The binder covers a largely nonpolar surface of bacterial NAD kinase, made of an exposed strand, neighbouring strands and several loops. It is a 77-residue minibinder. All structures and binding effects described here are computed, and none has been measured.

Target sequence: MEITDTSSASRPTVKPPKRIQVYHHPRVERSEHLAEEITRHLRKLGADAEAVIFGDELAQARLAEQDMIIVSGGDGTMLRSGNMAAQHGVPVLGINLGRLGFLPEVDLDDWKGALARVLVGDYWLEERMMLHTEHQRGNELLGSYEVLNEAVVNRGGVARPVRLKTLIDGNELTTFVADGLIVATATGSTAYALAVGGPILPPELKNILIIPVSPHLCLDRAIVLAQGATLQIHVRTEHQAMLNADGLVYVELQDGDDVYVRMSQFVTRFARVQDPVYFYRNMTSRMNKNPSADKAK

Starting binder: MKSLEELLKESIKIAKKSKDLKEAFKNASHLEDELEEYYKKDPKKFFETANKLMKEGKVVLIIAKKNGKYQIILWKS

Structure prediction before any mutation:
């Protein structure tokens, strides 16, 4: 077996970015002020930067022409931005506004230093697997959704569980009887899946994680599927059920509908200046603090 | 001391002899501390090894948390 140079084989080549959009939310004054300050700083350093409001149609028309987008916020902002930019292959750099999160890695106090490094090509791209999710009824495709965190199949408003016959590559695994079933990426393992007690997965994993929500007399464990698996969820319900894609799209499901999930052709790319161990360092810090105990004093 | 691969292969053998997951976890209780230690020590290496076995064996990895402690087993799909 030959030993290869992992540095040249494992990471995309990066260039100093020139065209940069800096995104902010229209009703978040701190975000707008910061985006304007970042934009001015980038221009001072020679970048072709513009401040952009989330939802700006003219900005979206130019997204494919950008070398990078910069967002400020927490995991929710990173989720929306990553999903948006992935379709154009544009990396996202996230600046943390001071709240604990798993996805942004540039601290508010350090963004000038981080961006100086980015502008000379001293950064790397972290690729995050996405899931392709299809809603089918019989032979009809009713919709498809790309997710970075998770797709969730859950009961509607009636207090009755859904029955979710779950197949891996065409072979029945089990039937979940539960309030819902979360189908997550490694990125999603720190979101809804974590809140219901699932494991945190290393960000580079390409496994699908599934975990039931409030299971009723059925398998109540987190399950990590083999890489490349295709998941089918056959929905049995006496009432309305729902498909929730990344908390961004909500779709009604009927009895007998199928939800298929597999690895997406799209990949979210996060631009990083911290080395890869930062994810584990940040995770350890959150676990060591135990926010409930400290803040209850 | 057994390697992670040996522990995971042992969990597959236990799962095949067990009629359900509850019995499988009971029969694999002697593996719990070492599997959890490998998982916590180096999650990347843990999943690399588990992925190899899952691809080879048509098995899934089941992770349960009970009283703050992880119980981990490879299970037949």
């Amino acid at each position: 077996m030959e030993i290869t140079d992992t540095s040249s084989a494992s990471r995309p080549t990066v260039k100093p970015p020139k065209r940069i959009q800096v995104y902010h939310h229209p009703r978040v004054e701190r975000s707008e002020h910061l985006a304007e300050e970042i934009t001015r700083h980038l221009r001072k350093l020679g970048a072709d930067a513009e401040a952009v409001i989330f939802g700006d149609e003219l900005a979206q028309a130019r997204l494919a022409e950008q070398d990078m987008i910069i967002v400020s916020g927490g995991d929710g902002t990173m989720l929306r931005s990553g999903n948006m930019a992935a379709q154009h292959g544009v990396p996202v750099l996230g600046i943390n506004l001071g709240r604990l999160g798993f996805l942004p890695e540039v601290d508010l106090d350090d963004w000038k230093g981080a961006l100086a490094r980015v502008l000379v090509g001293d950064y790397w791209l972290e690729e995050r697997m996405m899931l392709h999710t299809e809603h089918q009824r019989g032979n009809e495709l009713l919709g498809s959704y790309e997710v970075l965190n998770e797709a969730v199949v859950n009961r509607g408003g009636v207090a009755r569980p859904v029955r979710l016959k779950t197949l891996i590559d065409g072979n029945e695994l089990t039937t979940f009887v539960a309030d819902g079933l979360i189908v997550a990426t490694a990125t999603g393992s720190t979101a809804y899946a974590l809140a219901v007690g699932g494991p945190i997965l290393p960000p580079e994993l390409k496994n699908i994680l599934i975990i039931p929500v409030s299971p009723h007399l059925c398998l109540d464990r987190a399950i990590v599927l083999a890489q490349g698996a295709t998941l089918q969820i056959h929905v049995r319900t006496e009432h309305q059920a729902m498909l929730n894609a990344d908390g961004l799209v909500y779709v009604e499901l009927q009895d007998g509908d199928d939800v298929y999930v597999r690895m997406s052709q799209f990949v979210t790319r996060f631009a990083r200046v911290q080395d890869p161990v930062y994810f584990y360092r940040n995770m350890t810090s959150r676990m060591n603090k135990n926010p409930s105990a400290d803040k209850a004093k | 001391m057994k390697s992670l691969e040996e522990l995971l292969k042992e969990s597959i053998k236990i799962a095949k002899k067990s009629k359900d997951l509850k019995e499988a976890f009971k029969n694999a209780s002697h593996l719990e501390d070492e599997l959890e230690e490998y998982y916590k020590k180096d999650p990347k290496k843990f999943f690399e090894t588990a992925n190899k076995l899952m691809k080879e064996g048509k098995v899934v990895l089941i992770i349960a948390k009970k009283n703050g402690k992880y119980q981990i087993i490879l299970w037949k799909s």

Binder Leu61 and Ile63 form backbone hydrogen bonds with target Val224 and Ala222, pairing strand with strand. Binder helices lie alongside, with Phe47 against target Leu201, Pro202 and Leu205. Each candidate is compared with the parent sequence, the best design up to that point.

## Candidate 1

Is the variant with Met54 to Trp and Ile63 to Met affinity-enhancing, affinity-reducing or neutral?

Prediction: Strongly affinity-reducing. Trp54 keeps methionine's contacts with target Val224 and Ala226 and adds Asn207. Met63 still touches target Pro199 and hydrogen-bonds to Ala222, while binder Lys44 gains a salt bridge to target Glu204. These contacts do not explain the drop. The bulky indole may fit poorly, or the strand may miss isoleucine's β-branching. The parent sequence stays.

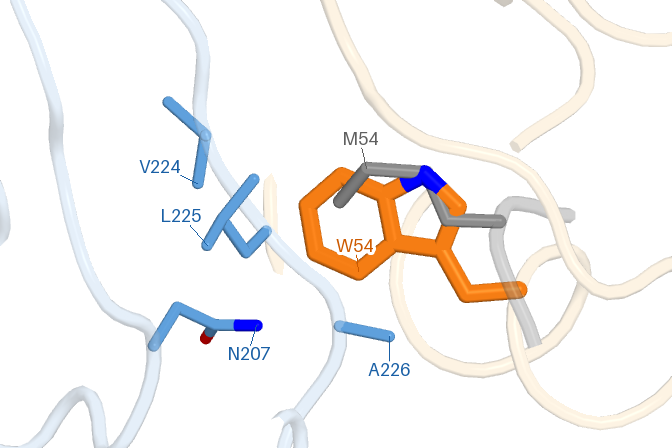
Met54 to Trp near target Asn207, Val224 and Ala226, with the old side chain gray, the new one orange and target residues blue. Here and below, any dashes link polar atoms that lie close in one sampled model; a bond that most other predictions lack is treated as absent in the text.

## Candidate 2

With Leu21 to Pro and Ile63 to Val, would the complex be more or less stable?

Prediction: About equally stable. Pro21 touches target Leu219 as leucine does, and Val63 preserves the Pro199 contact and the bond to Ala222. Binder Tyr70 gains contacts with target Gly198 and Pro199, while binder Ile62 loses target Arg221. Valine is β-branched like isoleucine, which plausibly suits the strand. Neither substitution is kept.

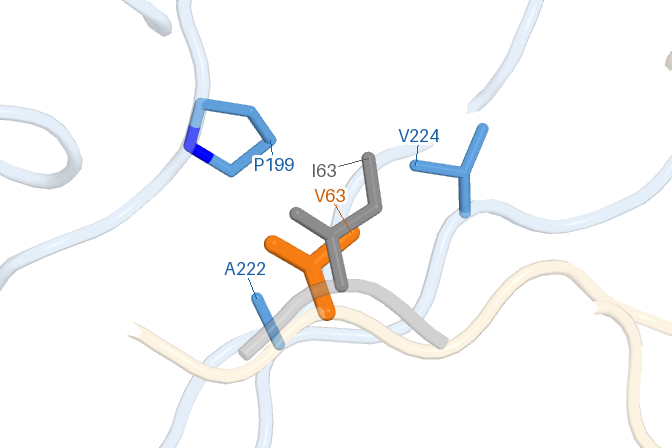
Ile63 to Val beside target Pro199, Ala222 and Val224.

## Candidate 3

Does the variant with Leu61 to Met and Ile63 to Val at least equal the parent sequence?

Prediction: Yes, it roughly matches it. Both positions retain their backbone bonds, with Met61 resting against target Val224 and Val63 against target Pro199. Flexible, nonpolar methionine seems an adequate stand-in for leucine. With no clear gain, the parent sequence is unchanged.

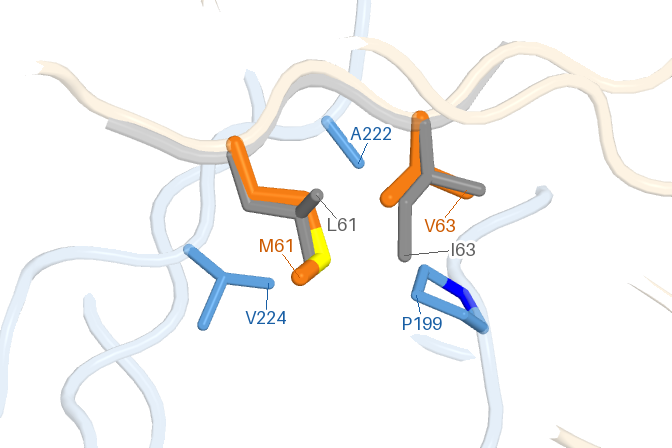
Leu61 to Met and Ile63 to Val with target Pro199, Ala222 and Val224.

## Candidate 4

In which direction do Leu61 to Phe and Ser77 to Thr push binding?

Prediction: Sharply downward. Phe61 keeps leucine's packing and backbone bond with target Val224. Terminal Ser77 only grazes target Glu172 and Leu173, whereas Thr77 meets Ile168. Binder Asn51 loses contact with target Gln227. A rigid ring at position 61 may disturb the nearby fit, though its effect cannot be separated from threonine's. Both are discarded.

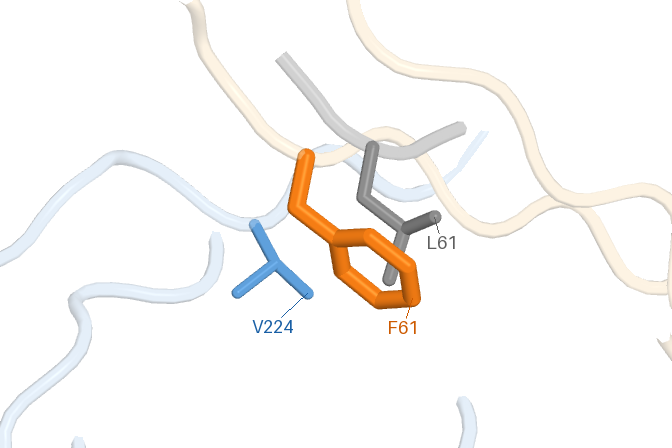
Leu61 to Phe next to target Val224.

## Candidate 5

Could Asn51 to Tyr, Met54 to Asn and Leu61 to Phe boost affinity?

Prediction: No, they likely reduce it greatly. The variant has no reliably modelled placement, so its contacts are unknown. In the parent sequence, Asn51 hydrogen-bonds to target Asn207, while Met54 and Leu61 cover target Val224. Adding two rings and making position 54 polar could spoil that arrangement. None is carried forward.

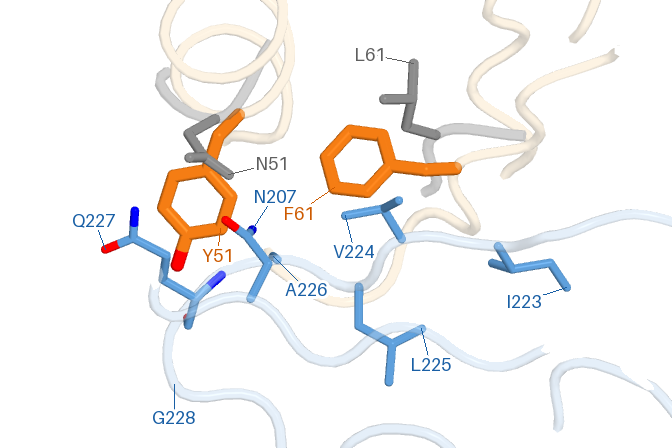
Asn51 to Tyr and Leu61 to Phe, laid onto the earlier design's pose near target Asn207, Val224 and Gln227.

## Candidate 6

How would you classify Leu21 to Ile with Tyr70 to Trp: affinity-enhancing, affinity-reducing or neutral?

Prediction: Affinity-enhancing. Ile21 maintains the contact with target Leu219. On the binder's second strand, Tyr70 only brushes target Pro199, but Trp70 packs against it. Proline rings pair well with aromatic faces, so the broader indole is a plausible contributor, although Ile21 may also help. This variant becomes the parent sequence.

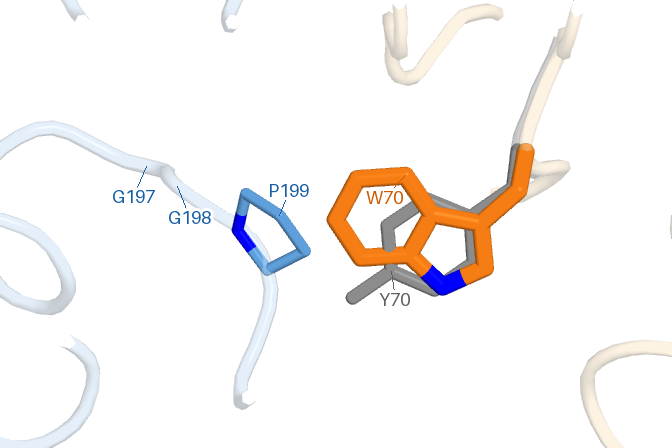
Tyr70 to Trp beside target Gly197, Gly198 and Pro199.

## Candidate 7

Would Phe47 to Tyr and Trp70 to Tyr make the complex more or less stable?

Prediction: Neither; stability is about the same. Tyr47 keeps target Leu201, Pro202 and Leu205 and also reaches Val224, while Tyr70 gives up most of the contact with target Pro199. A gain and a loss may cancel, or both may be minor. The parent sequence retains Phe47 and Trp70.

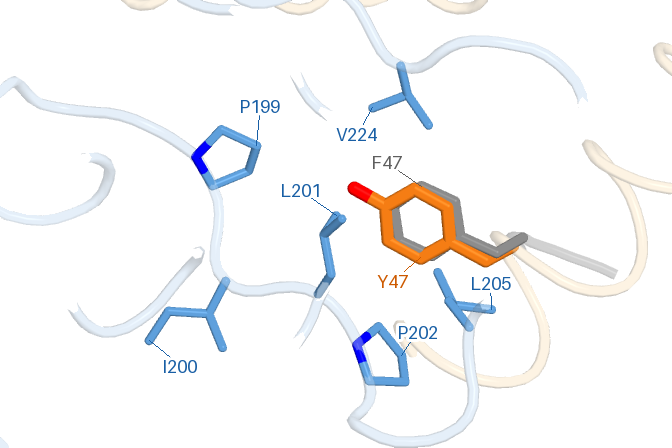
Phe47 to Tyr among target Leu201, Pro202, Leu205 and Val224.

## Candidate 8

You need a binder at least as good as the parent sequence. Do Phe25 to Trp and Phe47 to Met clear that bar?

Prediction: No, they fall far short. Phe25, on the second helix, lies against target Arg221, which Trp25 scarcely reaches. Met47 retains target Leu205 but loses Leu201 and Pro202, suggesting that a slender chain cannot cover this patch as a ring does. Either loss could matter, and both substitutions are dropped.

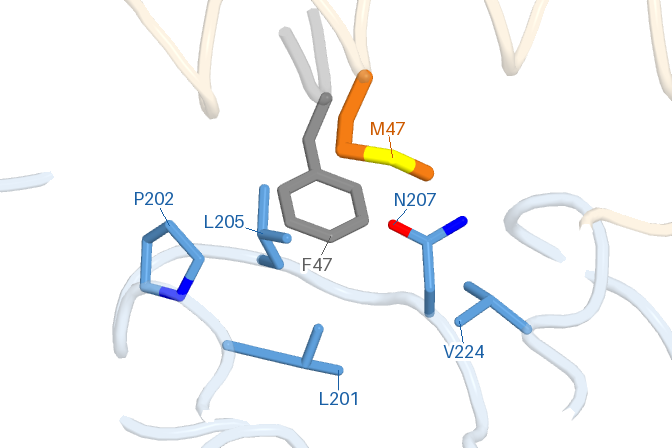
Phe47 to Met near target Leu201, Pro202 and Leu205.

## Candidate 9

Which way does binding move with Ile12 to Leu and Ser77 to Leu?

Prediction: Upward. Position 12, in the first helix, has no persistent target contact in either form. Leu77 replaces serine's glancing contacts with packing against target Ile168, Asn171 and Leu173. Covering this mostly nonpolar patch is the likelier explanation, though Leu12 could help through the binder's fold. Both enter the parent sequence.

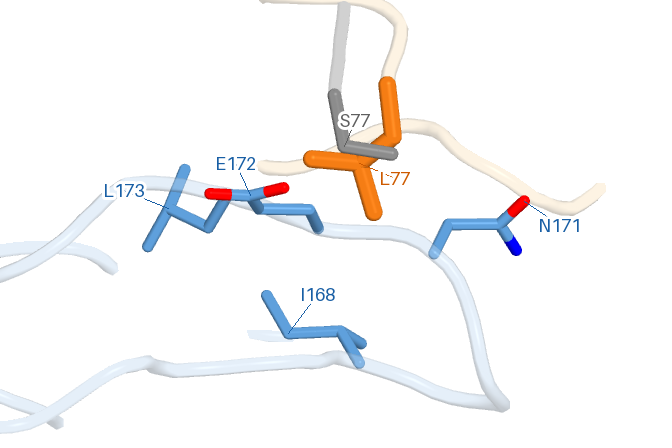
Ser77 to Leu beside target Ile168, Asn171, Glu172 and Leu173.

## Candidate 10

Might Leu4 to Glu and Val60 to Leu strengthen binding?

Prediction: No, binding likely stays level. Position 4 makes no lasting target contact before or after. On the pairing strand, Leu60 keeps valine's contacts with target Ile223 and Leu225 and extends to Ile168. The longer side chain appears to fit, but the extra contact brings no evident net benefit. Neither is adopted.

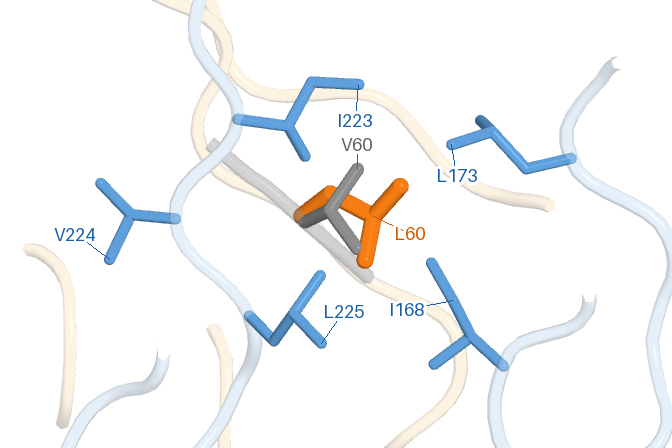
Val60 to Leu against target Ile168, Ile223 and Leu225.

## Candidate 11

Is the combination of Phe47 to Tyr, Asn51 to Asp and Gly57 to Phe affinity-enhancing, affinity-reducing or neutral?

Prediction: Affinity-enhancing. Tyr47 again adds target Val224 to the ring's contacts. Asp51 preserves the hydrogen bond to target Asn207 and adds one to the backbone of Gln227, consistent with a carboxylate being a strong acceptor. Nearby, binder Met54 now touches target Leu225, and binder Lys55 meets target Gln227. Phe57 makes no steady target contact. The third helix seems to sit more snugly, but no single substitution can take the credit. All three join the parent sequence.

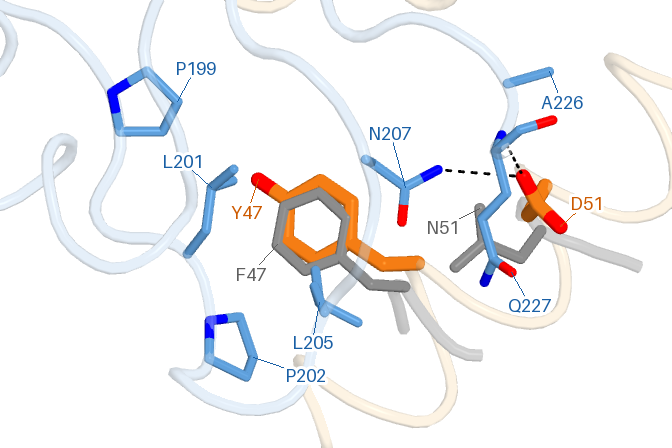
Phe47 to Tyr and Asn51 to Asp near target Leu201, Pro202, Leu205, Asn207 and Gln227.

## Candidate 12

If Tyr39 to Arg, Lys41 to Glu and Tyr47 to Trp went into the binder, how would the complex's stability change?

Prediction: It would stay about equal. Trp47 covers the same target residues as tyrosine, suggesting that this site accepts various aromatic rings. Tyr39 skims target Pro199 and Ile200, Arg39 skims only Ile200, and position 41 remains out of steady contact. Binder Trp70 gains target Gly198, while binder Lys44 loses its salt bridge to target Glu204. The parent sequence stands.

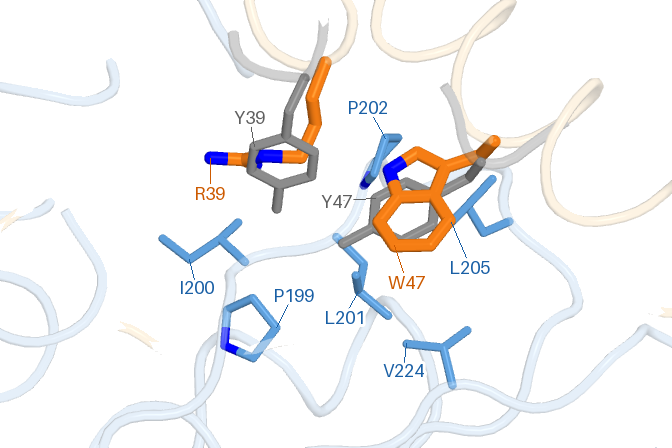
Tyr47 to Trp and Tyr39 to Arg with target Ile200, Leu201, Pro202, Leu205 and Val224.

## Candidate 13

Does the variant with Asp51 to Ser, Val60 to Trp and Ile63 to Trp measure up to the parent sequence?

Prediction: No, it falls well below. Ser51 loses aspartate's hydrogen bonds to target Asn207 and Gln227, and the contacts of binder Met54 with target Leu225 and binder Lys55 with target Gln227 disappear. Trp60 adds target Ile168, and Trp63 keeps isoleucine's contacts. Serine may be too short to bridge the polar site, and two indoles may crowd the strand. All are rejected.

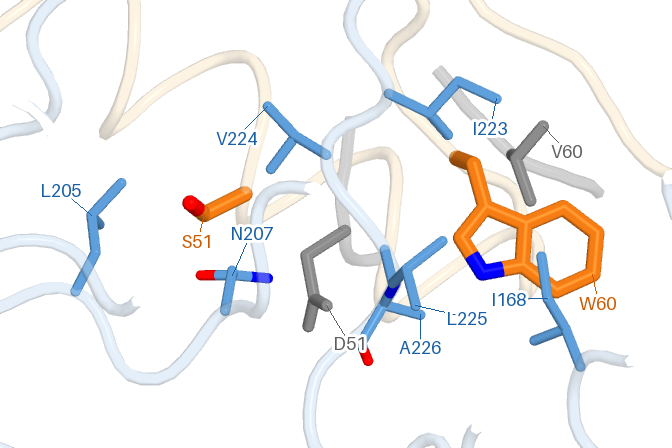
Val60 to Trp and Asp51 to Ser near target Ile168, Asn207, Ile223 and Leu225.

## Candidate 14

Do Lys41 to His and Leu77 to Met push binding up or down?

Prediction: Neither; it stays about where it is. Unlike lysine, His41 lightly touches target Met1 and Glu2. Met77 loses target Asn171 but keeps Ile168 and Leu173, suggesting that those nonpolar contacts are the useful ones. The parent sequence is retained.

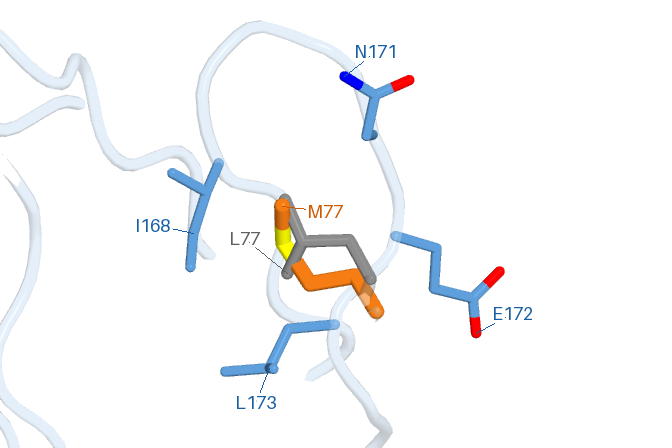
Leu77 to Met beside target Ile168, Asn171 and Leu173.

## Candidate 15

Could Lys44 to Trp, Leu61 to Phe and Ile62 to Tyr raise affinity?

Prediction: No, they likely lower it. Trp44 lies against target Pro202 and Glu204 but cannot form lysine's salt bridge. Phe61 retains target Val224, and Tyr62 adds target Ile223 to its Arg221 contact. Candidate 12 loses the same salt bridge without a net penalty, so that loss may not be the whole explanation. Phe61 is suspect because every candidate carrying it fares worse, though it is never tested alone. None is kept.

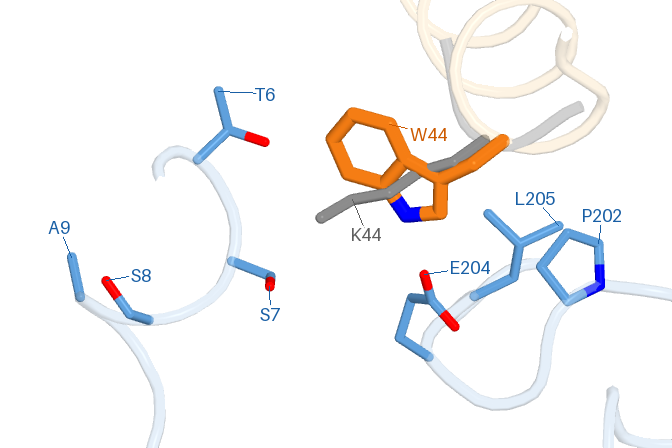
Lys44 to Trp near target Pro202, Glu204 and Leu205.

## What the predictions favor

Candidate 11 is the best design overall, with a confidently modelled interface and predicted binding far better than the start. It carries Ile12 to Leu, Leu21 to Ile, Phe47 to Tyr, Asn51 to Asp, Gly57 to Phe, Tyr70 to Trp and Ser77 to Leu.

Final binder: MKSLEELLKESLKIAKKSKDIKEAFKNASHLEDELEEYYKKDPKKFYETADKLMKEFKVVLIIAKKNGKWQIILWKL

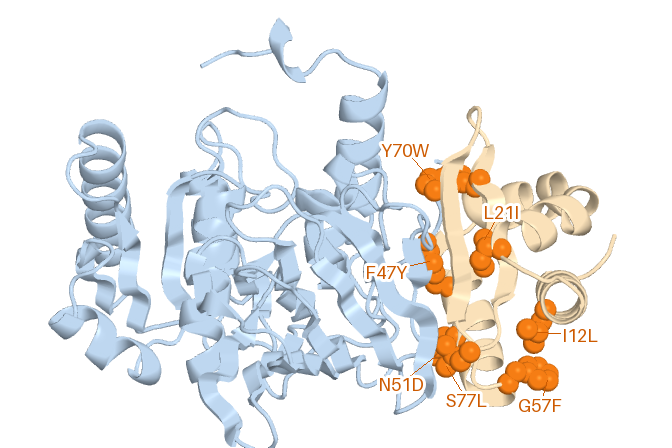
The final complex, with the target pale blue, the binder pale orange and side chains that differ from the start shown as orange spheres.

The predictions favor a binder strand paired with target Ala222 and Val224 and lined with moderately sized aliphatic side chains: Val or Leu at binder position 60, Leu or Met at 61, and Ile or Val at 63. On the adjacent helix, they favor an aromatic ring at 47 over target Leu201, Pro202 and Leu205, Asp at 51 for target Asn207 and Gln227, and Met at 54 over target Val224. Around the edges, the best design sets Ile21 against target Leu219, Phe25 against Arg221 and Trp70 against Pro199, with Leu77, or comparably Met, covering target Ile168 and Leu173.

Because the substitutions come in combinations, the warnings are inferences. The predictions argue against large rings on the pairing strand, Trp at 25, Met at 47 or 63, Ser or Tyr at 51, and Trp or Asn at 54. Extra contacts from a bulkier side chain do not by themselves mean stronger predicted binding.